Side-chain substitutions in a nanobody against a cyanobacterial CARD domain-containing protein

A tryptophan, the only one in the target sequence, stands out in a mostly helical site where leucines lie among arginines and acidic residues. The target is a CARD domain-containing protein from Cyanobacteriota, possibly just one domain of it, and the binder is a 124-residue nanobody. Every structure and outcome here is computed, and none is measured.

Target sequence: MNASTLRQLWSLIEDTHTNILLEVNDAELIQQLLRRLENQKLISSEEMKVIRAYISSRLPLIRDLAMLRRGCT

Starting nanobody: EVQLVESGGGLVQPGGSLRLSCAASGFTFSRYHMGWFRQAPGQEREFVALITPGRGYTDYSDSAKGRFTISRDNAKNTVYLQMNSLKPEDTGVYFCAAASRHAFLFEADFYDYWGQGTQVTVSS

Predicted starting complex, target first:
């Protein structure tokens, strides 16, 4: 998976409302992020499998960062 | 004033282990993300590992995953990098960094504070 795709993915996560990042279940959140990334960029089915695994393994990190964003101020 | 002071670098044989430490002062350590970056001669700094404040979630570069472990001790204001199964390509200057932002933590540009670095050399 290339650095450009990772940067786009984390930009999408940053742009996602913290309530969604914290309250939507794991499967739904993964699907929403994948759909939004696919809308911005052509991604092969093989790359999509890699990106899905990446997001799945990092859901705790994604949610923790969202909690910190909401608690800052 | 903010200080990050790395230590624990040195010369080690391939397959060996080192533990880096980074002592922090001048900011509220427990509220900052901590990261390790490295730089080989003629190369840009590359991300190695990060650890979040609070719950302490970690992430690693592909090259570090499975071999390196980042940890932190908020009581001592110190972050660590345990490096196992070291390879010659791990050679470089290792930098401790701190960020208050909750995004883009894989990018050196988003870290607020930096140490001076500690040299790690993996050679026979």
């Amino acid at each position: 998976m290339n650095a450009s795709t990772l940067r786009q993915l984390w930009s999408l996560i940053e742009d996602t409302h913290t309530n969604i990042l914290l309250e939507v279940n794991d499967a739904e959140l993964i699907q929403q992020l994948l759909r939004r990334l696919e809308n911005q960029k052509l991604i092969s089915s093989e790359e999509m499998k890699v990106i899905r695994a990446y997001i799945s393994s990092r859901l705790p990190l994604i949610r923790d960062l969202a909690m910190l964003r909401r608690g800052c101020t | 004033e903010v200080q990050l002071v790395e230590s624990g670098g040195g010369l080690v044989q391939p397959g060996g282990s080192l533990r880096l430490s980074c002592a922090a002062s001048g900011f509220t350590f427990s509220r900052y993300h901590m990261g390790w970056f490295r730089q080989a001669p003629g190369q840009e700094r590359e991300f190695v590992a990060l650890i979040t404040p609070g719950r302490g979630y970690t992430d690693y570069s592909d090259s570090a995953k499975g071999r390196f472990t980042i940890s932190r001790d908020n009581a001592k204001n110190t972050v660590y990098l345990q490096m196992n199964s070291l390879k010659p390509e791990d050679t470089g200057v290792y930098f401790c960094a701190a960020a208050s932002r909750h995004a883009f933590l894989f990018e050196a540009d988003f870290y607020d504070y930096w140490g001076q670095g500690t040299q790690v050399t993996v050679s026979s």

Numbering runs sequentially along each chain, without an antibody scheme. Each variant is made from, and compared with, the template, meaning the best design so far.

Problem. Binder G54 in CDR2 has no steady target contact, and F106 in CDR3 rests on target W10. With G to F at position 54 and F to W at position 106, would the binder hold on more firmly?

Solution. Yes, the predicted hold is firmer, and this variant becomes the template. F54 lies against target L68 and T73, while W106 reaches target W10 and L61. Binder R55 gains a salt bridge to target D64 and contact with M67, binder F104 meets target W10, and binder Y57 leaves target L61. The added rings probably cover more hydrophobic surface, though their separate effects are unknown here.

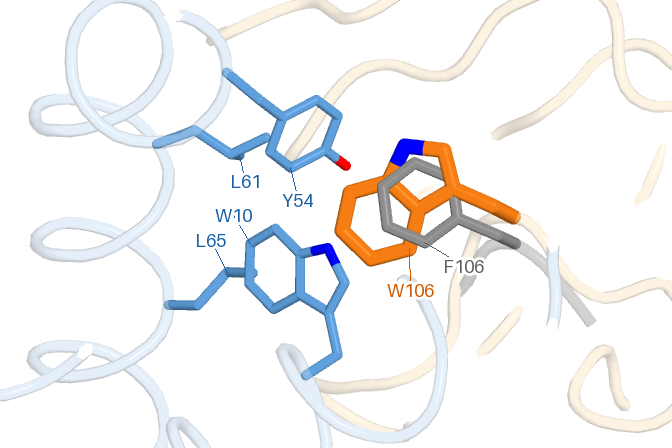
F to W at position 106, with the old side chain gray, the new one orange, and target W10, Y54, L61 and L65 blue. Throughout, dashed lines are the polar contacts of just the one model drawn; the text counts only contacts that most of the models share.

Problem. Binder P53 in CDR2 touches target L68, and W106 touches target W10 and L61. Does a variant with P to G at position 53 and W to Y at position 106 grip more tightly?

Solution. Seemingly not; its predicted grip loosens greatly. No reliable complex emerges. Glycine may slacken the loop, or tyrosine may cover less surface.

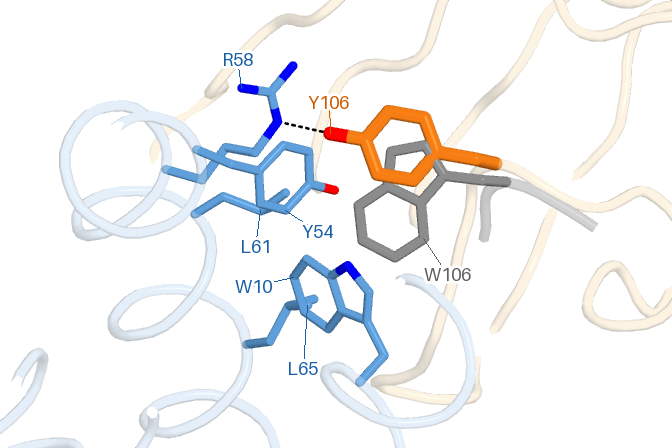
W to Y at position 106, near target W10, R58 and L61.

Problem. Binder D59 in CDR2 forms a salt bridge with target R58 and touches L61, while E107 in CDR3 pairs with target R7. What happens to binding with D to T at position 59 and E to Q at position 107?

Solution. It is predicted to fall steeply, and the binder's placement becomes uncertain. Neutralizing two partners of target arginines is a plausible cause, though the blame cannot be divided.

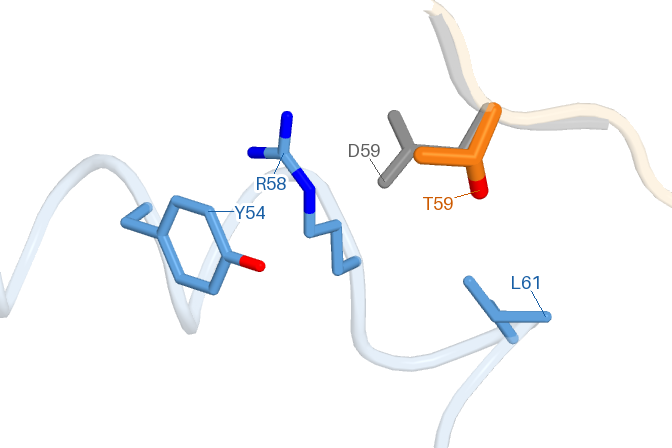
D to T at position 59, overlaid on the template's pose beside target Y54, R58 and L61.

Problem. Binder F104 in CDR3 lies against target W10, S11 and E14. Will the target be bound less tightly after F to Y at position 104?

Solution. Yes, far less tightly in the prediction, which yields no dependable arrangement. Tyrosine adds only a hydroxyl, so the ring's tip may lack room or a hydrogen-bonding partner for it.

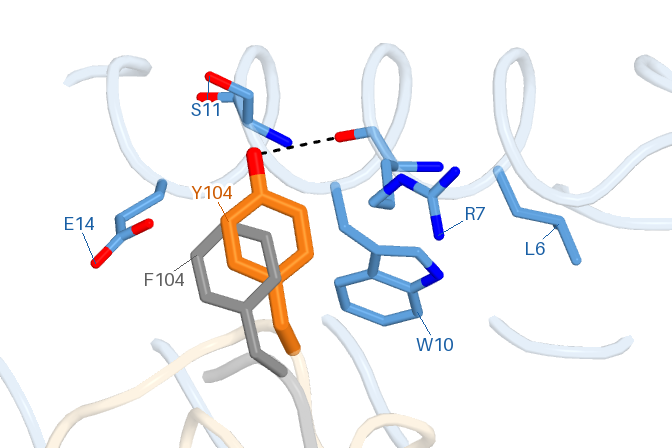
F to Y at position 104, near target W10, S11 and E14.

Problem. Binder H102 in CDR3 leans on target L68 and R69. Does H to L at position 102 make the binder stickier?

Solution. No, it is predicted to be much less sticky. Leucine's contacts cannot be assigned with confidence, but hydrophobic bulk apparently does not replace the flat, polar ring.

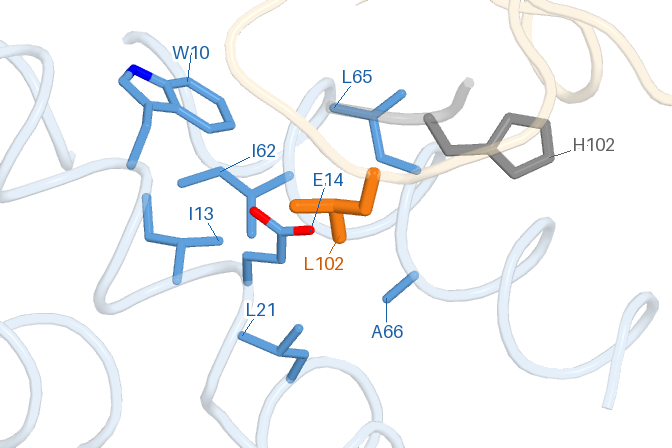
H to L at position 102, with target residues including W10, E14 and L65.

Problem. The template retains H102 against target L68 and R69. With H to S at position 102, would the binder hold on more firmly?

Solution. No, the computed hold is far weaker, again without a trustworthy complex. Since a small polar residue also fails, histidine's particular combination of shape and polarity may matter.

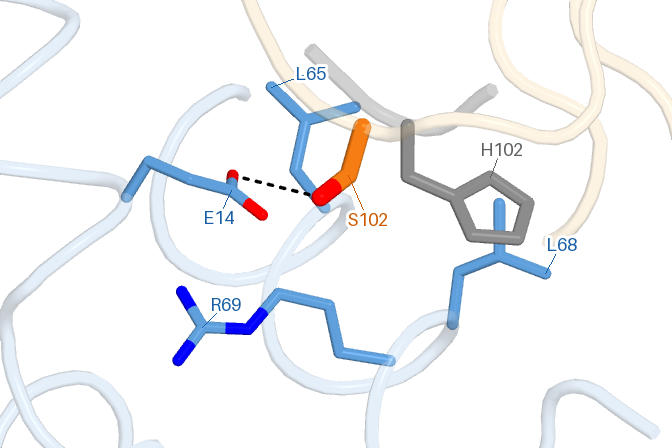
H to S at position 102, near target E14, L65, L68 and R69.

Problem. Binder R31 in CDR1 makes no consistent contact with the target. Does the variant with R to S at position 31 grip more tightly?

Solution. Seemingly yes; predicted binding improves, and S31 joins the template. Serine has no steady target contact either, so contacts do not explain the gain.

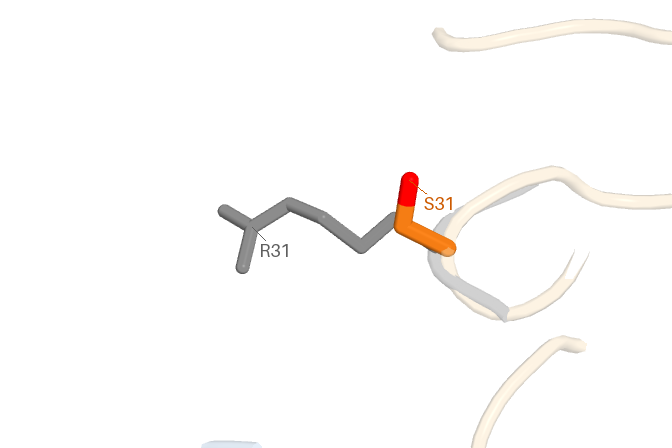
R to S at position 31, with no target residue close enough to draw.

Problem. Binder Y57 in CDR2 sits against target P60 and D64. What happens to binding with Y to D at position 57?

Solution. It is expected to go down. D57 touches target P60, L61 and D64, and binder T52 also settles against D64, but binder R55 loses its salt bridge to D64 and its hydrogen bond to the target T73 backbone. Repulsion between the new carboxylate and D64 is the likely cost.

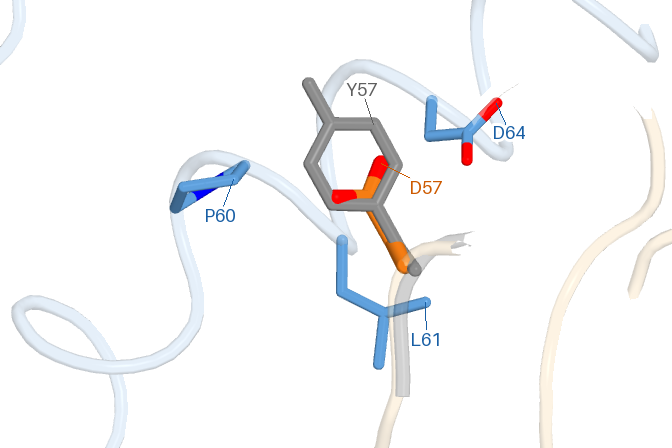
Y to D at position 57, near target P60, L61 and D64.

Problem. Binder F54 covers target L68 and T73, and W106 covers target W10 and L61. Will the target be bound less tightly after F to G at position 54 and W to F at position 106?

Solution. Yes, modelled binding is much weaker. G54 has no steady contact, F106 keeps only target W10, and binder R55 loses its bond to target T73. A new salt bridge from binder R101 to target E14 apparently cannot repay the lost packing.

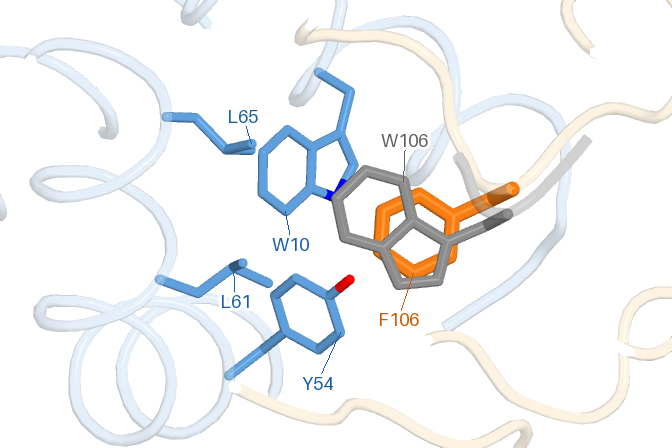
W to F at position 106, near target W10, L61 and L65.

Problem. Binder F54 touches target L68 and T73. Its neighbor R55 pairs with target D64, rests on M67 and hydrogen bonds to the T73 backbone. Do F to Q at position 54 and R to V at position 55 make the binder stickier?

Solution. No, much less sticky by prediction, with no settled binding geometry. The loop gives up both a ring and a positive charge, and either loss could be responsible.

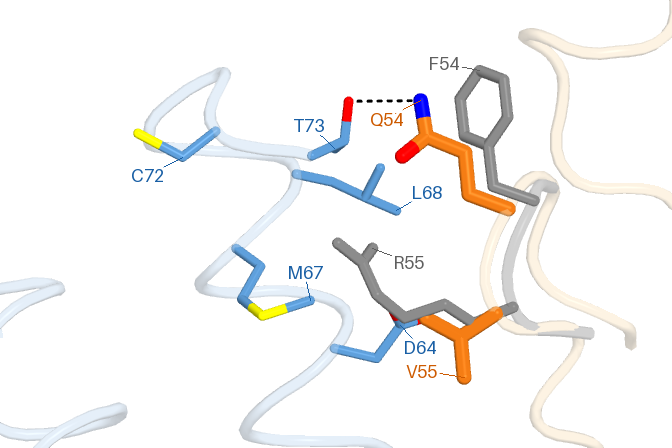
F to Q at position 54 and R to V at position 55, near target D64, M67, L68 and T73.

Problem. Binder F54 still rests on target L68 and T73. With only F to G at position 54, would the binder hold on more firmly?

Solution. No, the predicted hold is far weaker. Glycine keeps neither contact, and the bond from binder R55 to target T73 disappears. This single substitution isolates the value of F54, whose ring probably shields the leucine and helps position the loop.

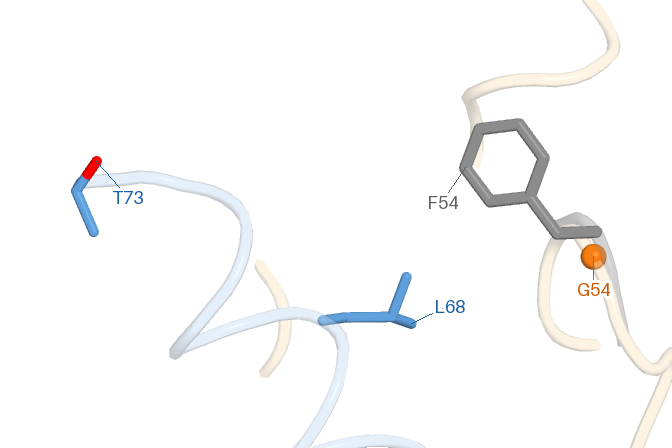
F to G at position 54, near target L68 and T73.

Problem. Binder D59 touches target L61 and forms a salt bridge with target R58. Does the variant with D to N at position 59 grip more tightly?

Solution. Seemingly not; its computed grip loosens sharply, and the binder cannot be placed reliably. Asparagine is close to aspartate in shape, which points to the negative charge as the important feature.

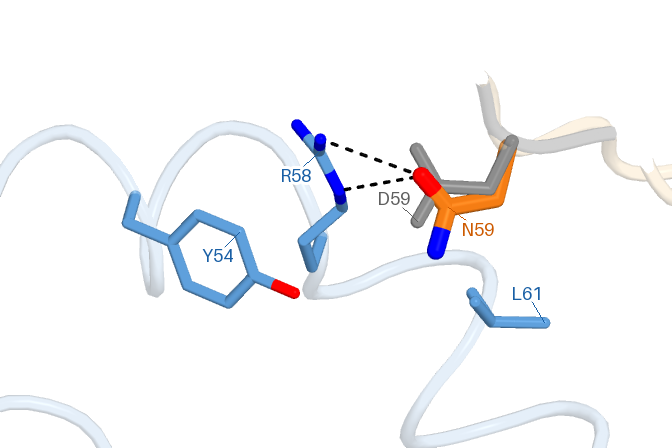
D to N at position 59, near target Y54, R58 and L61.

Problem. Binder Y57 contacts target P60 and D64. What happens to binding with Y to F at position 57?

Solution. It is predicted to stay about level, so the template keeps tyrosine. F57 touches the same residues, suggesting that the tyrosine hydroxyl contributes little.

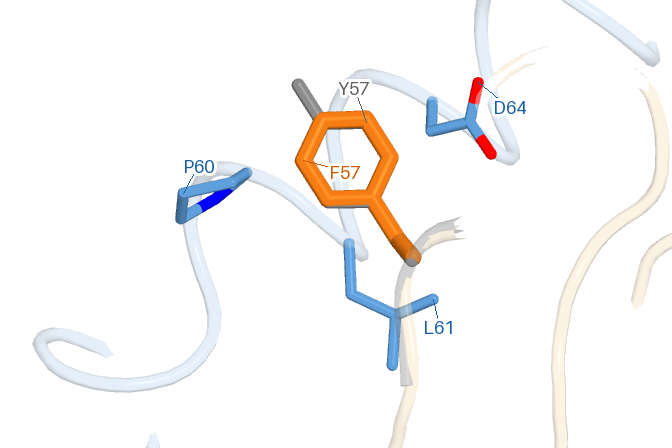
Y to F at position 57, near target P60, L61 and D64.

Problem. Binder F104 lies along target W10, S11 and E14. Will the target be bound less tightly after F to K at position 104?

Solution. Yes, less tightly as modelled. A backbone hydrogen bond with target E14 replaces the ring's packing. Binder Y57 regains target L61, but binder E107 loses its salt bridge to target R7. Those losses probably outweigh the gains, although the contacts leave open why lysine costs less than tyrosine.

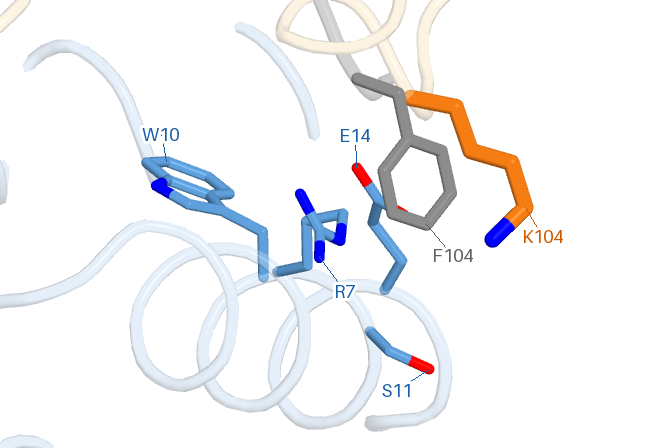
F to K at position 104, near target R7, W10, S11 and E14.

Problem. Binder Y57 remains against target P60 and D64. Does Y to T at position 57 make the binder stickier?

Solution. Yes, it is predicted to be stickier, and T57 enters the template. Threonine touches target P60, L61 and D64 and hydrogen bonds to D64, which binder T52 now also presses against. Binder R55 loses its bond to target T73, and binder F104 leaves target E14. A short, neutral hydrogen-bond donor seems to suit D64 better than a ring or another acid does.

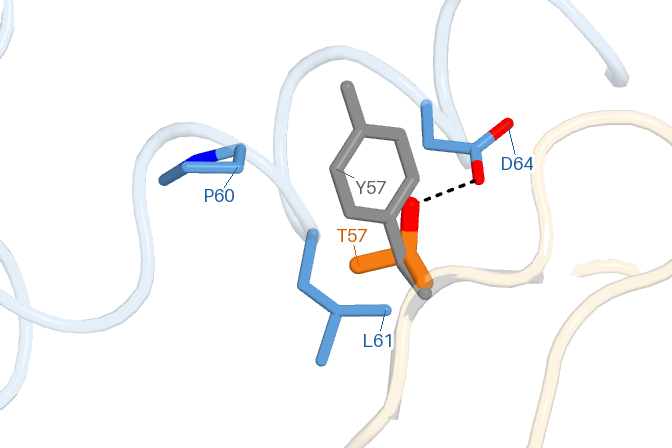
Y to T at position 57, near target P60, L61 and D64.

Problem. Binder T52 in CDR2 touches target D64 and hydrogen bonds to it. With T to V at position 52, would the binder hold on more firmly?

Solution. No, a far weaker hold is expected. V52 only grazes target L61, D64 and L65, and binder T57 loses its packing against D64. Valine has a methyl where threonine has a hydroxyl, so the missing hydrogen bond is the likely cause.

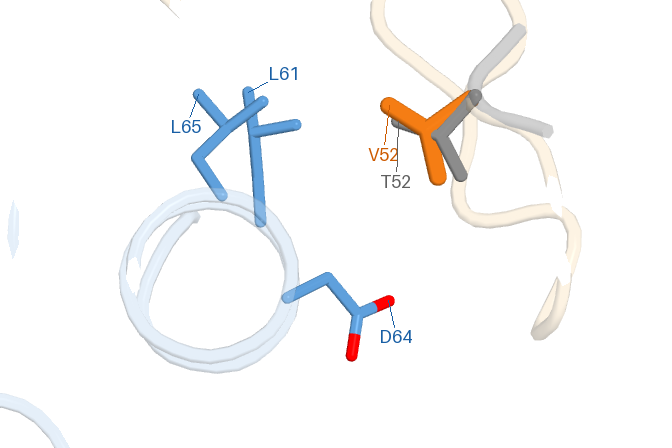
T to V at position 52, near target L61, D64 and L65.

Problem. In this template, binder F54 meets target L68 and T73, and W106 meets target W10. Does a variant with F to T at position 54 and W to V at position 106 grip more tightly?

Solution. Seemingly not; its predicted grip loosens. T54 has no steady contact, and V106 merely brushes target L6. Binder A103 picks up target E14, while binder F104 trades target S11 for L6. The smaller side chains probably cannot reach the surfaces the rings cover.

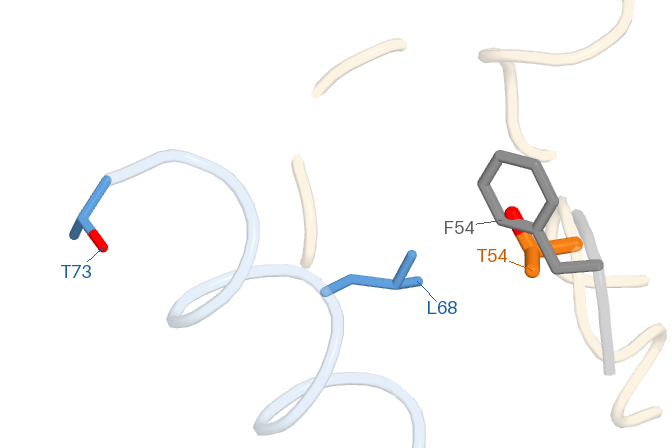
F to T at position 54, near target L68 and T73.

Problem. Binder F54 contacts target L68 and T73, and E107 pairs with target R7. What happens to binding with F to G at position 54 and E to D at position 107?

Solution. Computed binding goes down. D107 preserves the salt bridge, but G54 has no steady contact and binder R55 loses its bridge to target D64. Position 54 is the likelier cause, given its effect alone in the earlier template.

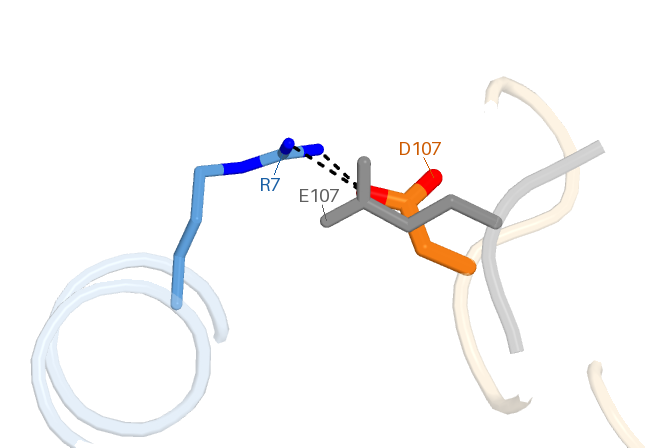
E to D at position 107, beside target R7.

Problem. Binder F54 lies over target L68 and T73. Will the target be bound less tightly after F to T at position 54 alone?

Solution. Yes, less tightly by prediction. T54 only skims target L68, and binder R55 loses its salt bridge to target D64, although binder H102 gains target C72. Threonine appears too small to stand in for the ring.

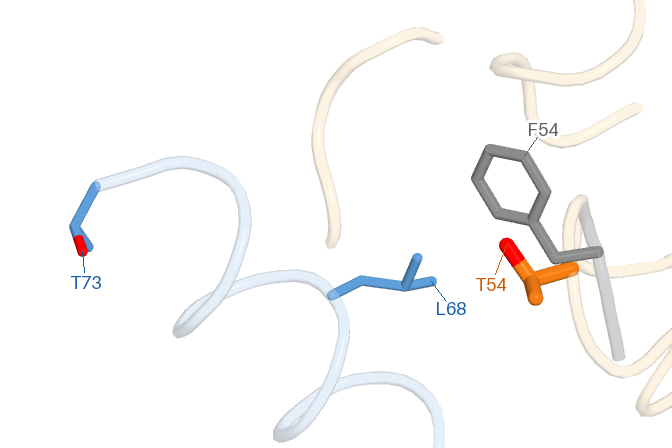
F to T at position 54, beside target L68 and T73.

The best design overall carries R to S at position 31, G to F at position 54, Y to T at position 57 and F to W at position 106. It is predicted to bind far better than the starting nanobody, and its interface is modelled with confidence.

Final nanobody: EVQLVESGGGLVQPGGSLRLSCAASGFTFSSYHMGWFRQAPGQEREFVALITPFRGTTDYSDSAKGRFTISRDNAKNTVYLQMNSLKPEDTGVYFCAAASRHAFLWEADFYDYWGQGTQVTVSS

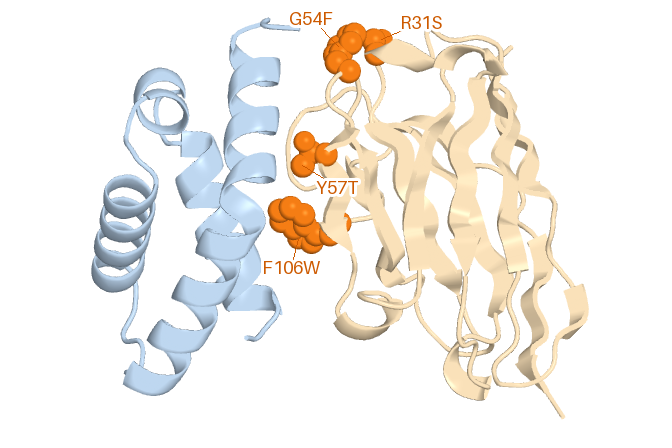
The final complex, with the target pale blue, the binder pale orange and side chains that differ from the start as orange spheres.

The predictions favor an interface carried by CDR2 and CDR3. In CDR2, they favor short hydroxyl-bearing residues at binder positions 52 and 57 to hydrogen bond with target D64, phenylalanine at 54 over target L68 and T73, and a negative charge at 59 facing target R58. Binder P53 rests on target L68 and binder R55 pairs with target D64, though neither is tested alone.

In CDR3, they favor histidine at 102 against target L68 and R69, and phenylalanine at 104 against target W10 and S11. Tryptophan at 106 on target W10 and an acid at 107 facing target R7 fit the results, but are only varied alongside other substitutions. In CDR1, serine is preferred to arginine at 31 for no evident structural reason.

Predicted binding suffers from an acid at binder position 57, a missing hydroxyl at 52, a neutral residue at 59 or a small one at 54, and from every replacement tried at 102 and 104, even one as modest as tyrosine for phenylalanine.